Our target was a beta-ketoacyl synthase from Cutibacterium avidum, possibly just one domain of it.

Here is its sequence: MVMTVRARGSKASWKVLAGDQIIGRLDRWITARGMRFYSAIAYHPTTGTPIRLEASSDMSERIELILRAWHDPESYTPHSPW

We started from this antibody Fv, numbered sequentially along each chain: VH: EVKLQQSGAELVKPGASVKLSCTASGFTSTQSIEHWVKQRPGQGLEWIGRIYLSNGNIKYDPKFQGKATITVDMYSNIAYLRLTSLTSEDTAVYYCGRQDLVDDDFLWGAGTTVTVSS VL: DIELTQSPSSVPVTLGESVSISCRSSTSDPILASNLFIYWFLQRPGQSPQLLIYYNSNRASGVSDRFSGSGSGTDFTLRISRVEAGDFGVYYCLQLSVTPYTFGSGTKLEIK

Co-folded model of the target and the binder:
């Protein structure tokens, strides 16, 4: 099943949607040297619990990672080694 | 205007059951998590459990397993907390809280006082 | 289960001062610790709690910029600049990462 994925929001904060479903969020911040970075959080599809993902300067790559986490959340959910 | 309205105070006898309600108004999305929280007199906050309204997924703190039951009527937008086999340990204020993924808010009801007295 | 220990348990503060409140996680799992999501709430006397900070550092809508959250891993801090009369009450942290979700022990901010 293919779903349209888009980001909707302000210049510095977006909700990431698959169809009408919010699946994550992005927050942009700018380093002292003017580099743009995006913090990424995916929402767990069953529990709504946020899953922290690595930040990156590539917004589109972060959107794709959020979508991957939404489809396979157990691969991205932190686990105790115990 | 969004708000959570909780049912009125309950005075009940040990061994009885009680069903508390939390009515949500002004919310437009099922992408929210409804929490229940206990606060005994003069004490801190204690998480009971939550339901993810998008799919009905429920989790409880193991301490409340068998004591508490969370349900929601999605047509009326009313969440419920049922407490069974009441003892003096259950005397507390019970809050509902709603964590909204759309606007990132976490709203609290005013609380319902349950007093268990013989 | 993750235990959140707040310090100090009580702090007397003069109006206009700044104060910091600590929330520390008991988890020994470094992977879990690096992924905690902390909320901060204020419960004023006789009232229900009010959200101040979500996801460690994001200020809730309508909350004064005198409040800021920071931290990662096992240590999180709420800072309150220029304390006002409406800031007195009990502050709670909450972790919403792993069930059972757990509140911190609480920090009472009171007039010196």
């Amino acid at each position: 099943m293919v779903m349209t994925v888009r980001a909707r929001g302000s210049k510095a904060s977006w909700k990431v949607l698959a169809g009408d479903q919010i699946i994550g969020r992005l927050d942009r911040w700018i380093t002292a040297r003017g580099m743009r970075f995006y913090s990424a959080i995916a929402y767990h599809p069953t529990t709504g619990t946020p899953i922290r993902l690595e930040a990156s300067s590539d917004m589109s790559e972060r959107i794709e990672l959020i979508l991957r986490a939404w489809h396979d959340p157990e691969s991205y959910t932190p686990h105790s080694p115990w | 205007e969004v708000k959570l309205q909780q049912s009125g105070a309950e005075l009940v006898k040990p061994g009885a059951s009680v069903k508390l309600s939390c009515t949500a108004s002004g919310f437009t999305s099922t992408q929210s998590i409804e929490h229940w929280v206990k606060q005994r007199p003069g004490q801190g906050l204690e998480w009971i459990g939550r339901i993810y309204l998008s799919n009905g997924n429920i989790k409880y703190d193991p301490k409340f397993q068998g004591k508490a039951t969370i349900t929601v009527d999605m047509y009326s937008n009313i969440a419920y907390l049922r407490l069974t086999s009441l003892t003096s340990e259950d005397t507390a204020v019970y809050y509902c809280g709603r964590q909204d993924l759309v606007d990132d808010d976490f709203l609290w009801g005013a609380g319902t006082t349950v007093t268990v007295s013989s | 289960d993750i235990e959140l220990t707040q310090s100090p348990s009580s702090v007397p503060v003069t109006l206009g001062e700044s104060v910091s409140i600590s929330c520390r996680s008991s988890t020994s799992d470094p992977i879990l610790a690096s992924n905690l999501f902390i909320y901060w709430f204020l419960q004023r006397p006789g009232q229900s709690p009010q959200l101040l900070i979500y996801y460690n550092s994001n200020r809730a809508s309508g909350v004064s910029d005198r409040f800021s959250g920071s931290g990662s891993g096992t240590d999180f801090t709420l800072r309150i600049s220029r304390v006002e009369a409406g800031d007195f009450g009990v502050y709670y942290c909450l972790q919403l990462s792993v069930t059972p979700y757990t509140f911190g022990s609480g920090t009472k901010l009171e007039i010196k």

The site on the target spanned strands bearing K15, I22, R25, I41, Y43 and G48 through R52, with loops around T46 and P78. Every structure and outcome you will meet was a computer prediction, and none came from an experiment.

The first design, VH R50->T, was predicted to destabilize the complex severely. The arginine, in CDR-H2, had only grazed target T47, yet with threonine no reliable pose emerged. So faint a contact did not explain the loss.

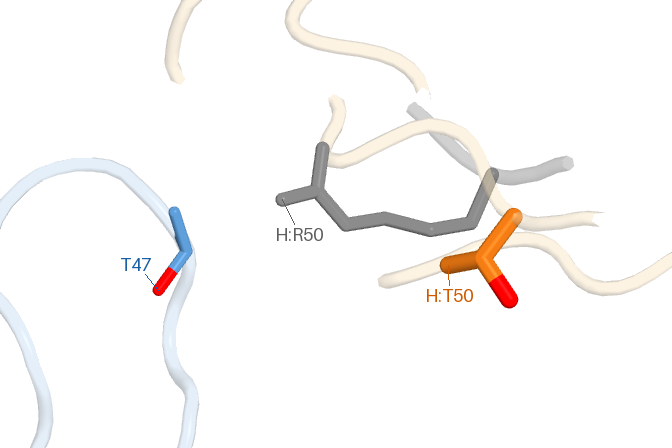
VH R50->T beside target T47, with the old side chain gray, the new one orange and target residues blue. These views use one predicted model apiece and draw its polar contacts as dashes; the text goes by what most predictions agree on, which may be fewer bonds.

VH Y52->R with VH N55->G was also predicted to destabilize the complex severely. In CDR-H2, the tyrosine had lain against target T46, T47 and G48, and the asparagine had hydrogen-bonded to the T46 backbone. The variant could not be placed with confidence. Disturbing that hold on the loop may have mattered, but either substitution could have been responsible.

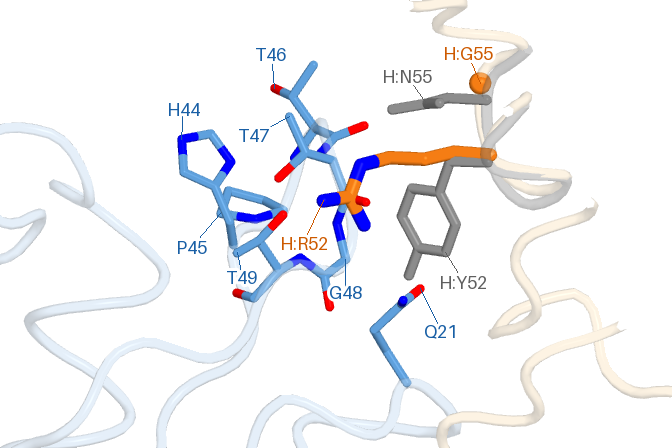
VH Y52->R and VH N55->G, laid onto the earlier pose, near target T46, T47 and G48.

Next came VH Q31->V with VL N56->W, predicted to destabilize the complex greatly. The CDR-H1 glutamine had rested against target Q21 and I22 and hydrogen-bonded to the I22 backbone, which a valine side chain cannot do. The CDR-L2 asparagine had just brushed target R52. With no dependable pose, the two effects could not be separated.

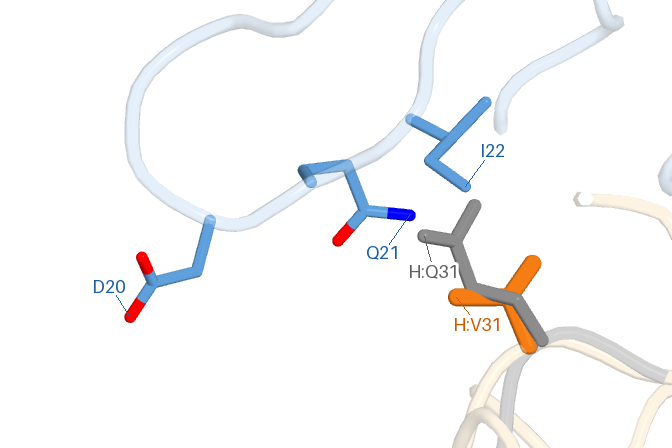
VH Q31->V, laid onto the earlier pose, near target D20, Q21 and I22.

Pairing VH Y52->F with VL S34->R was predicted to destabilize the complex sharply. Phenylalanine kept the ring that had met target T46 through G48 but lacked the hydroxyl, while arginine replaced a CDR-L1 serine at the fringe of target R52. The pose became uncertain, and neither substitution could be singled out.

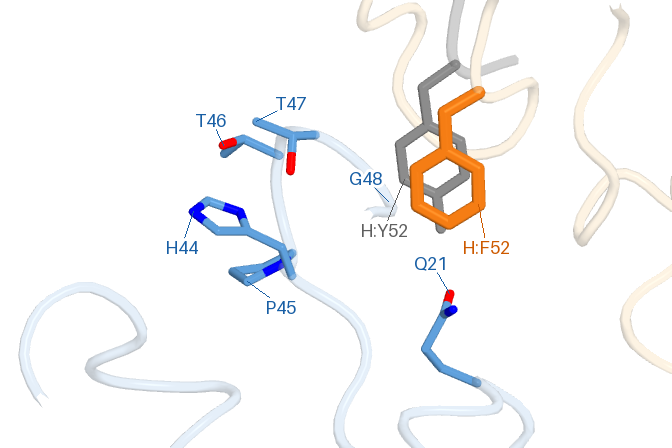
VH Y52->F near target T46, T47 and G48.

VH I33->F, in CDR-H1, was predicted to stabilize the complex greatly. Isoleucine had contacted target G48; phenylalanine covered T47 too. Glycine leaves its backbone exposed, so a flat ring plausibly fitted well there. VL S34 and N35 also gained hydrogen bonds to target R52. This became the running best.

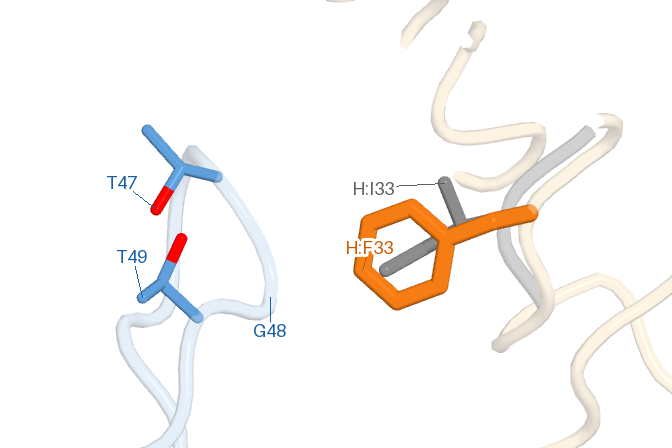
VH I33->F beside target T47, G48 and T49.

On that background, VL V98->Y was predicted to stabilize the complex further. The CDR-L3 valine had made no lasting contact, whereas tyrosine reached target S80, probably extending the buried surface. We carried it forward with VH F33.

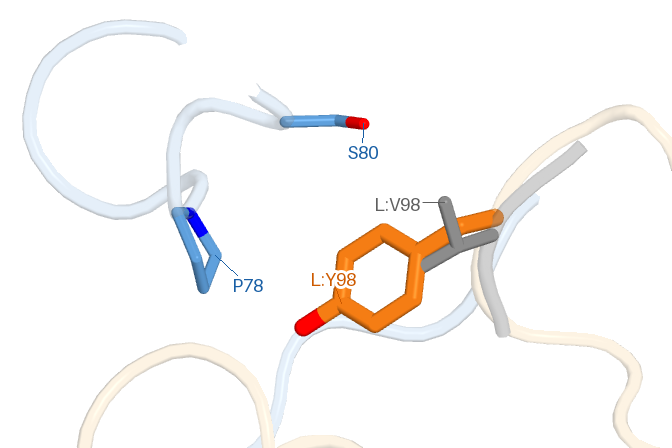
VL V98->Y near target P78 and S80.

VL R59->P was predicted to leave stability about the same. The CDR-L2 arginine had no persistent partner, and proline met target R8, apparently to little benefit. The running best stood.

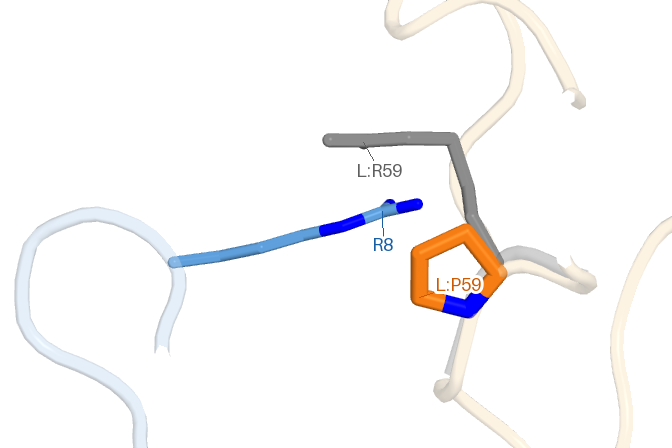
VL R59->P near target R8.

Adding a hydroxyl through VL F37->Y was predicted to destabilize the complex. Both rings, in CDR-L1, sat against target I41, P50 and R52, and VL N35 even gained a hydrogen bond to the P50 backbone. Perhaps the hydroxyl was costly to bury in this largely nonpolar patch. Phenylalanine stayed.

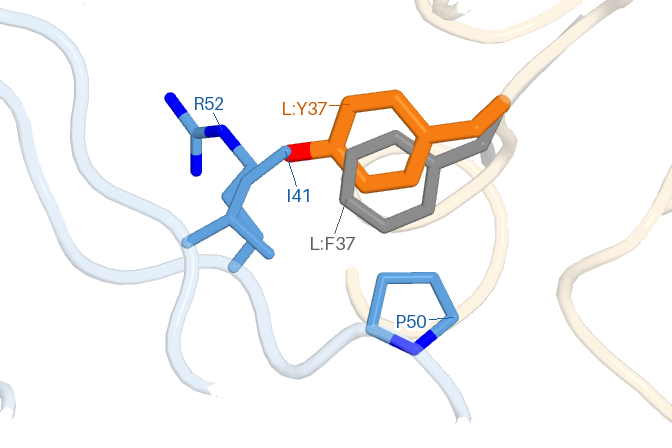
VL F37->Y against target I41, P50 and R52.

Nearby, VL N35->S was predicted to destabilize the complex as well. Asparagine had hydrogen-bonded to the backbone of target R52 and leaned on P78. Serine lost the bond and hardly reached P78, suggesting it was too short, so we kept asparagine.

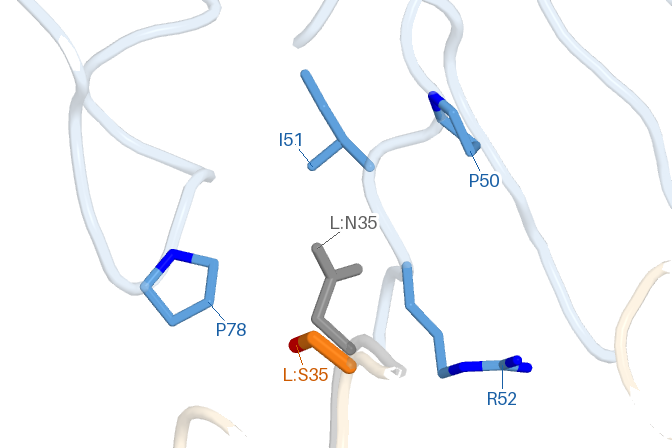
VL N35->S near target P50, R52 and P78.

In CDR-H3, VH D103->Y was predicted to make little difference to stability. Neither side chain engaged the target consistently. The VL L36 backbone picked up a hydrogen bond to target R52, but the running best was unchanged.

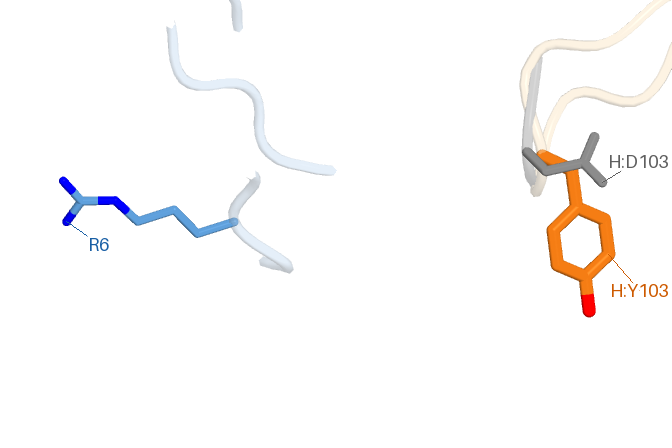
VH D103->Y with target R6.

One position along, VH D104->P was predicted to destabilize the complex. Aspartate had formed salt bridges with target K15 and R25; proline merely rested against R25. The backbone hydrogen bond from VH L101 shifted from target K15 to Y43, and VH Q31 traded its packing against target Q21 and I22 for a hydrogen bond to Q21.

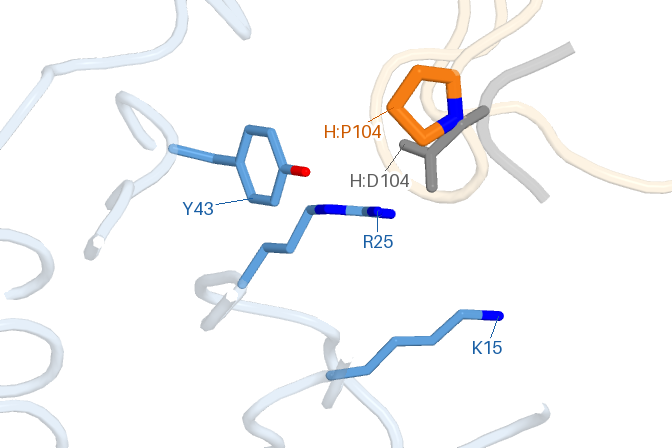
VH D104->P near target K15, R25 and Y43.

At the same position, VH D104->T was predicted to destabilize the complex severely. Threonine scarcely met target R25, and the same rearrangements followed. Both replacements removed the negative charge, the likely common cause, and proline's remaining packing may have softened its loss. Aspartate was retained.

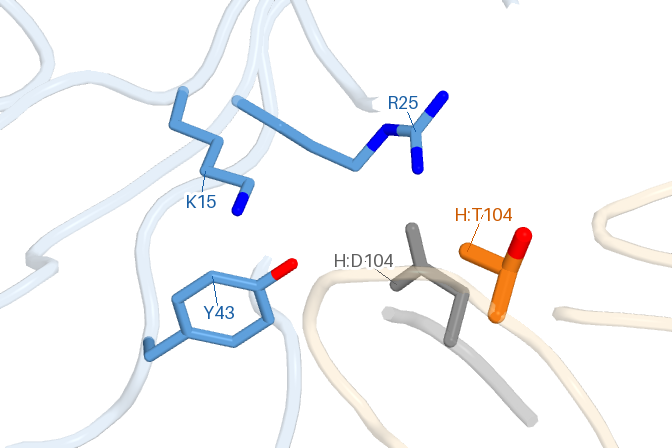
VH D104->T near target K15, R25 and Y43.

Together, VH R50->L and VL S61->R were predicted to leave stability essentially unchanged. In the running best, VH R50 hydrogen-bonded to the backbone of target T47. Leucine gave that up, VL position 61 stayed clear of the target, and the VL L36 backbone gained a bond to target R52. So arginine seemed dispensable at VH 50 here, though this background differed from the one where threonine was tried. Neither substitution was kept.

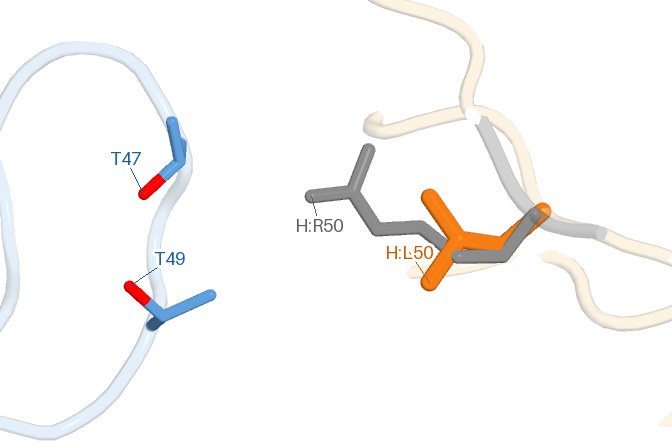
VH R50->L near target T47 and T49.

For VL Y101->H, in CDR-L3, the prediction was again no real change in stability. Both rings only skimmed target T49, so there was presumably little to lose. VL N35 gained a hydrogen bond to the target P50 backbone, but the running best stood.

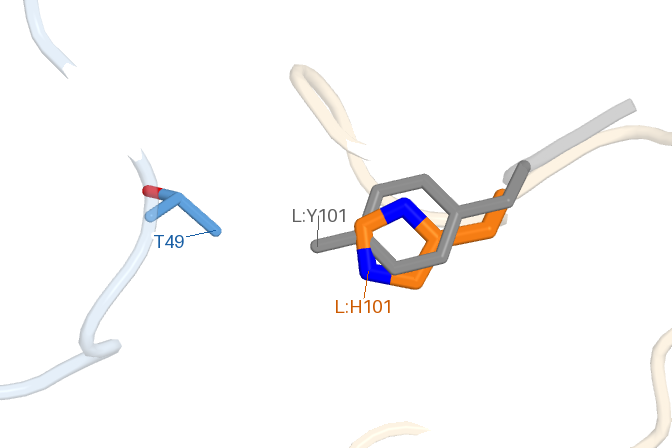
VL Y101->H beside target T49.

VH S54->R with VL S34->R was predicted to stabilize the complex. In CDR-H2, where serine had no regular contact, arginine lay along target Q21 and hydrogen-bonded to it. VL R34 kept its backbone bond to target R52 and added a side-chain bond to that residue's backbone. Greater reach may have helped at either position, but the credit belonged to the pair, and both joined the running best.

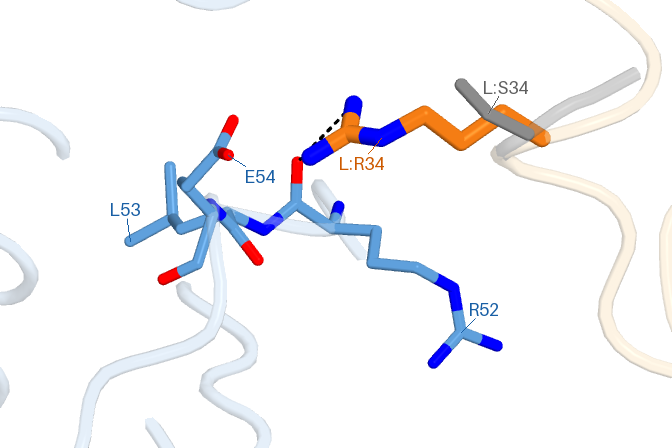
VL S34->R near target R52, L53 and E54.

Then VL L36->Q, in CDR-L1, was predicted to destabilize the complex greatly. Leucine had touched target R52 only lightly, and glutamine found no stable partner. Elsewhere, VL Y55 lost target I41, VH R54 shifted its packing from target Q21 to W70, and the backbone bond to target K15 passed from VH L101 to V102. Leucine may have supported the loop's shape, and we kept it.

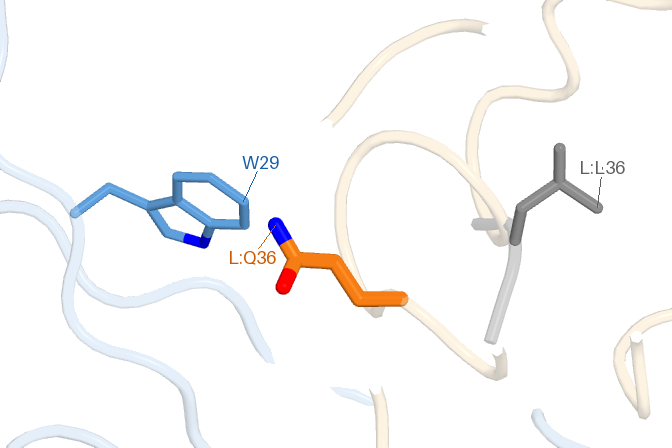
VL L36->Q with target W29, the old binder laid onto the new pose.

VL N56->D was predicted to have no clear effect on stability. A glancing contact with target R52 became a salt bridge, VL Y55 gained contact with target P50, and the VL L36 backbone bonded to R52. The cost of stripping water from the charges may have offset those gains. Asparagine stayed.

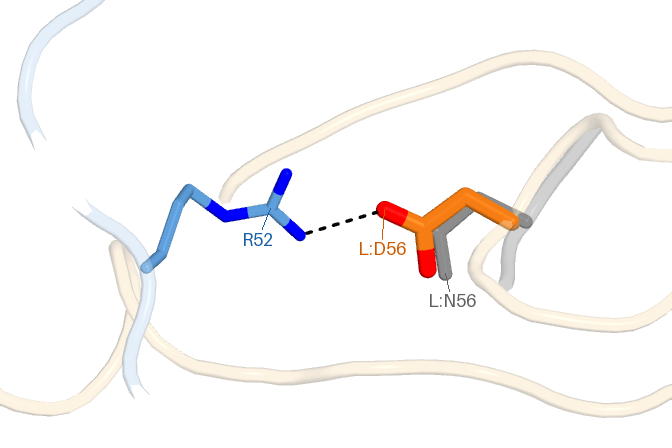
VL N56->D beside target R52.

The best design overall therefore carried VH I33->F, VH S54->R, VL S34->R and VL V98->Y. It was predicted to form a far more stable complex than the start, although its interface was modelled with only moderate confidence.

Here is that design: VH: EVKLQQSGAELVKPGASVKLSCTASGFTSTQSFEHWVKQRPGQGLEWIGRIYLRNGNIKYDPKFQGKATITVDMYSNIAYLRLTSLTSEDTAVYYCGRQDLVDDDFLWGAGTTVTVSS VL: DIELTQSPSSVPVTLGESVSISCRSSTSDPILARNLFIYWFLQRPGQSPQLLIYYNSNRASGVSDRFSGSGSGTDFTLRISRVEAGDFGVYYCLQLSYTPYTFGSGTKLEIK

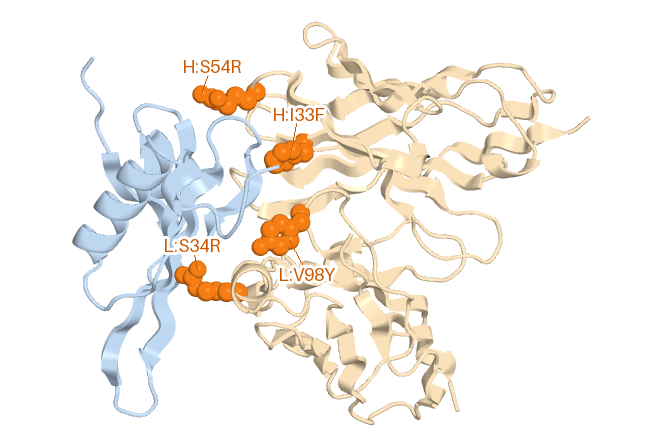
The final complex, with the target pale blue, the binder pale orange and side chains differing from the start as orange spheres.

So what did this target want? The predictions favored an aromatic ring at VH 33 over target T47 and G48, an acidic side chain at VH 104 between target K15 and R25, and phenylalanine at VL 37 against target I41 and P50. They favored asparagine at VL 35, long enough to bond to the target backbone, and leucine at VL 36. Tyrosine at VL 98 helped, although its contact with target S80 was absent from the final model, and arginines at VH 54 and VL 34 helped as a pair. VH Q31, Y52 and N55 also held the target and seemed worth keeping, though they were only changed in combinations.

The predictions argued against neutralizing VH 104, shortening VL 35, adding polarity at VL 36 or 37, and putting threonine at VH 50. And a new contact, even a salt bridge, was not always enough to improve predicted stability.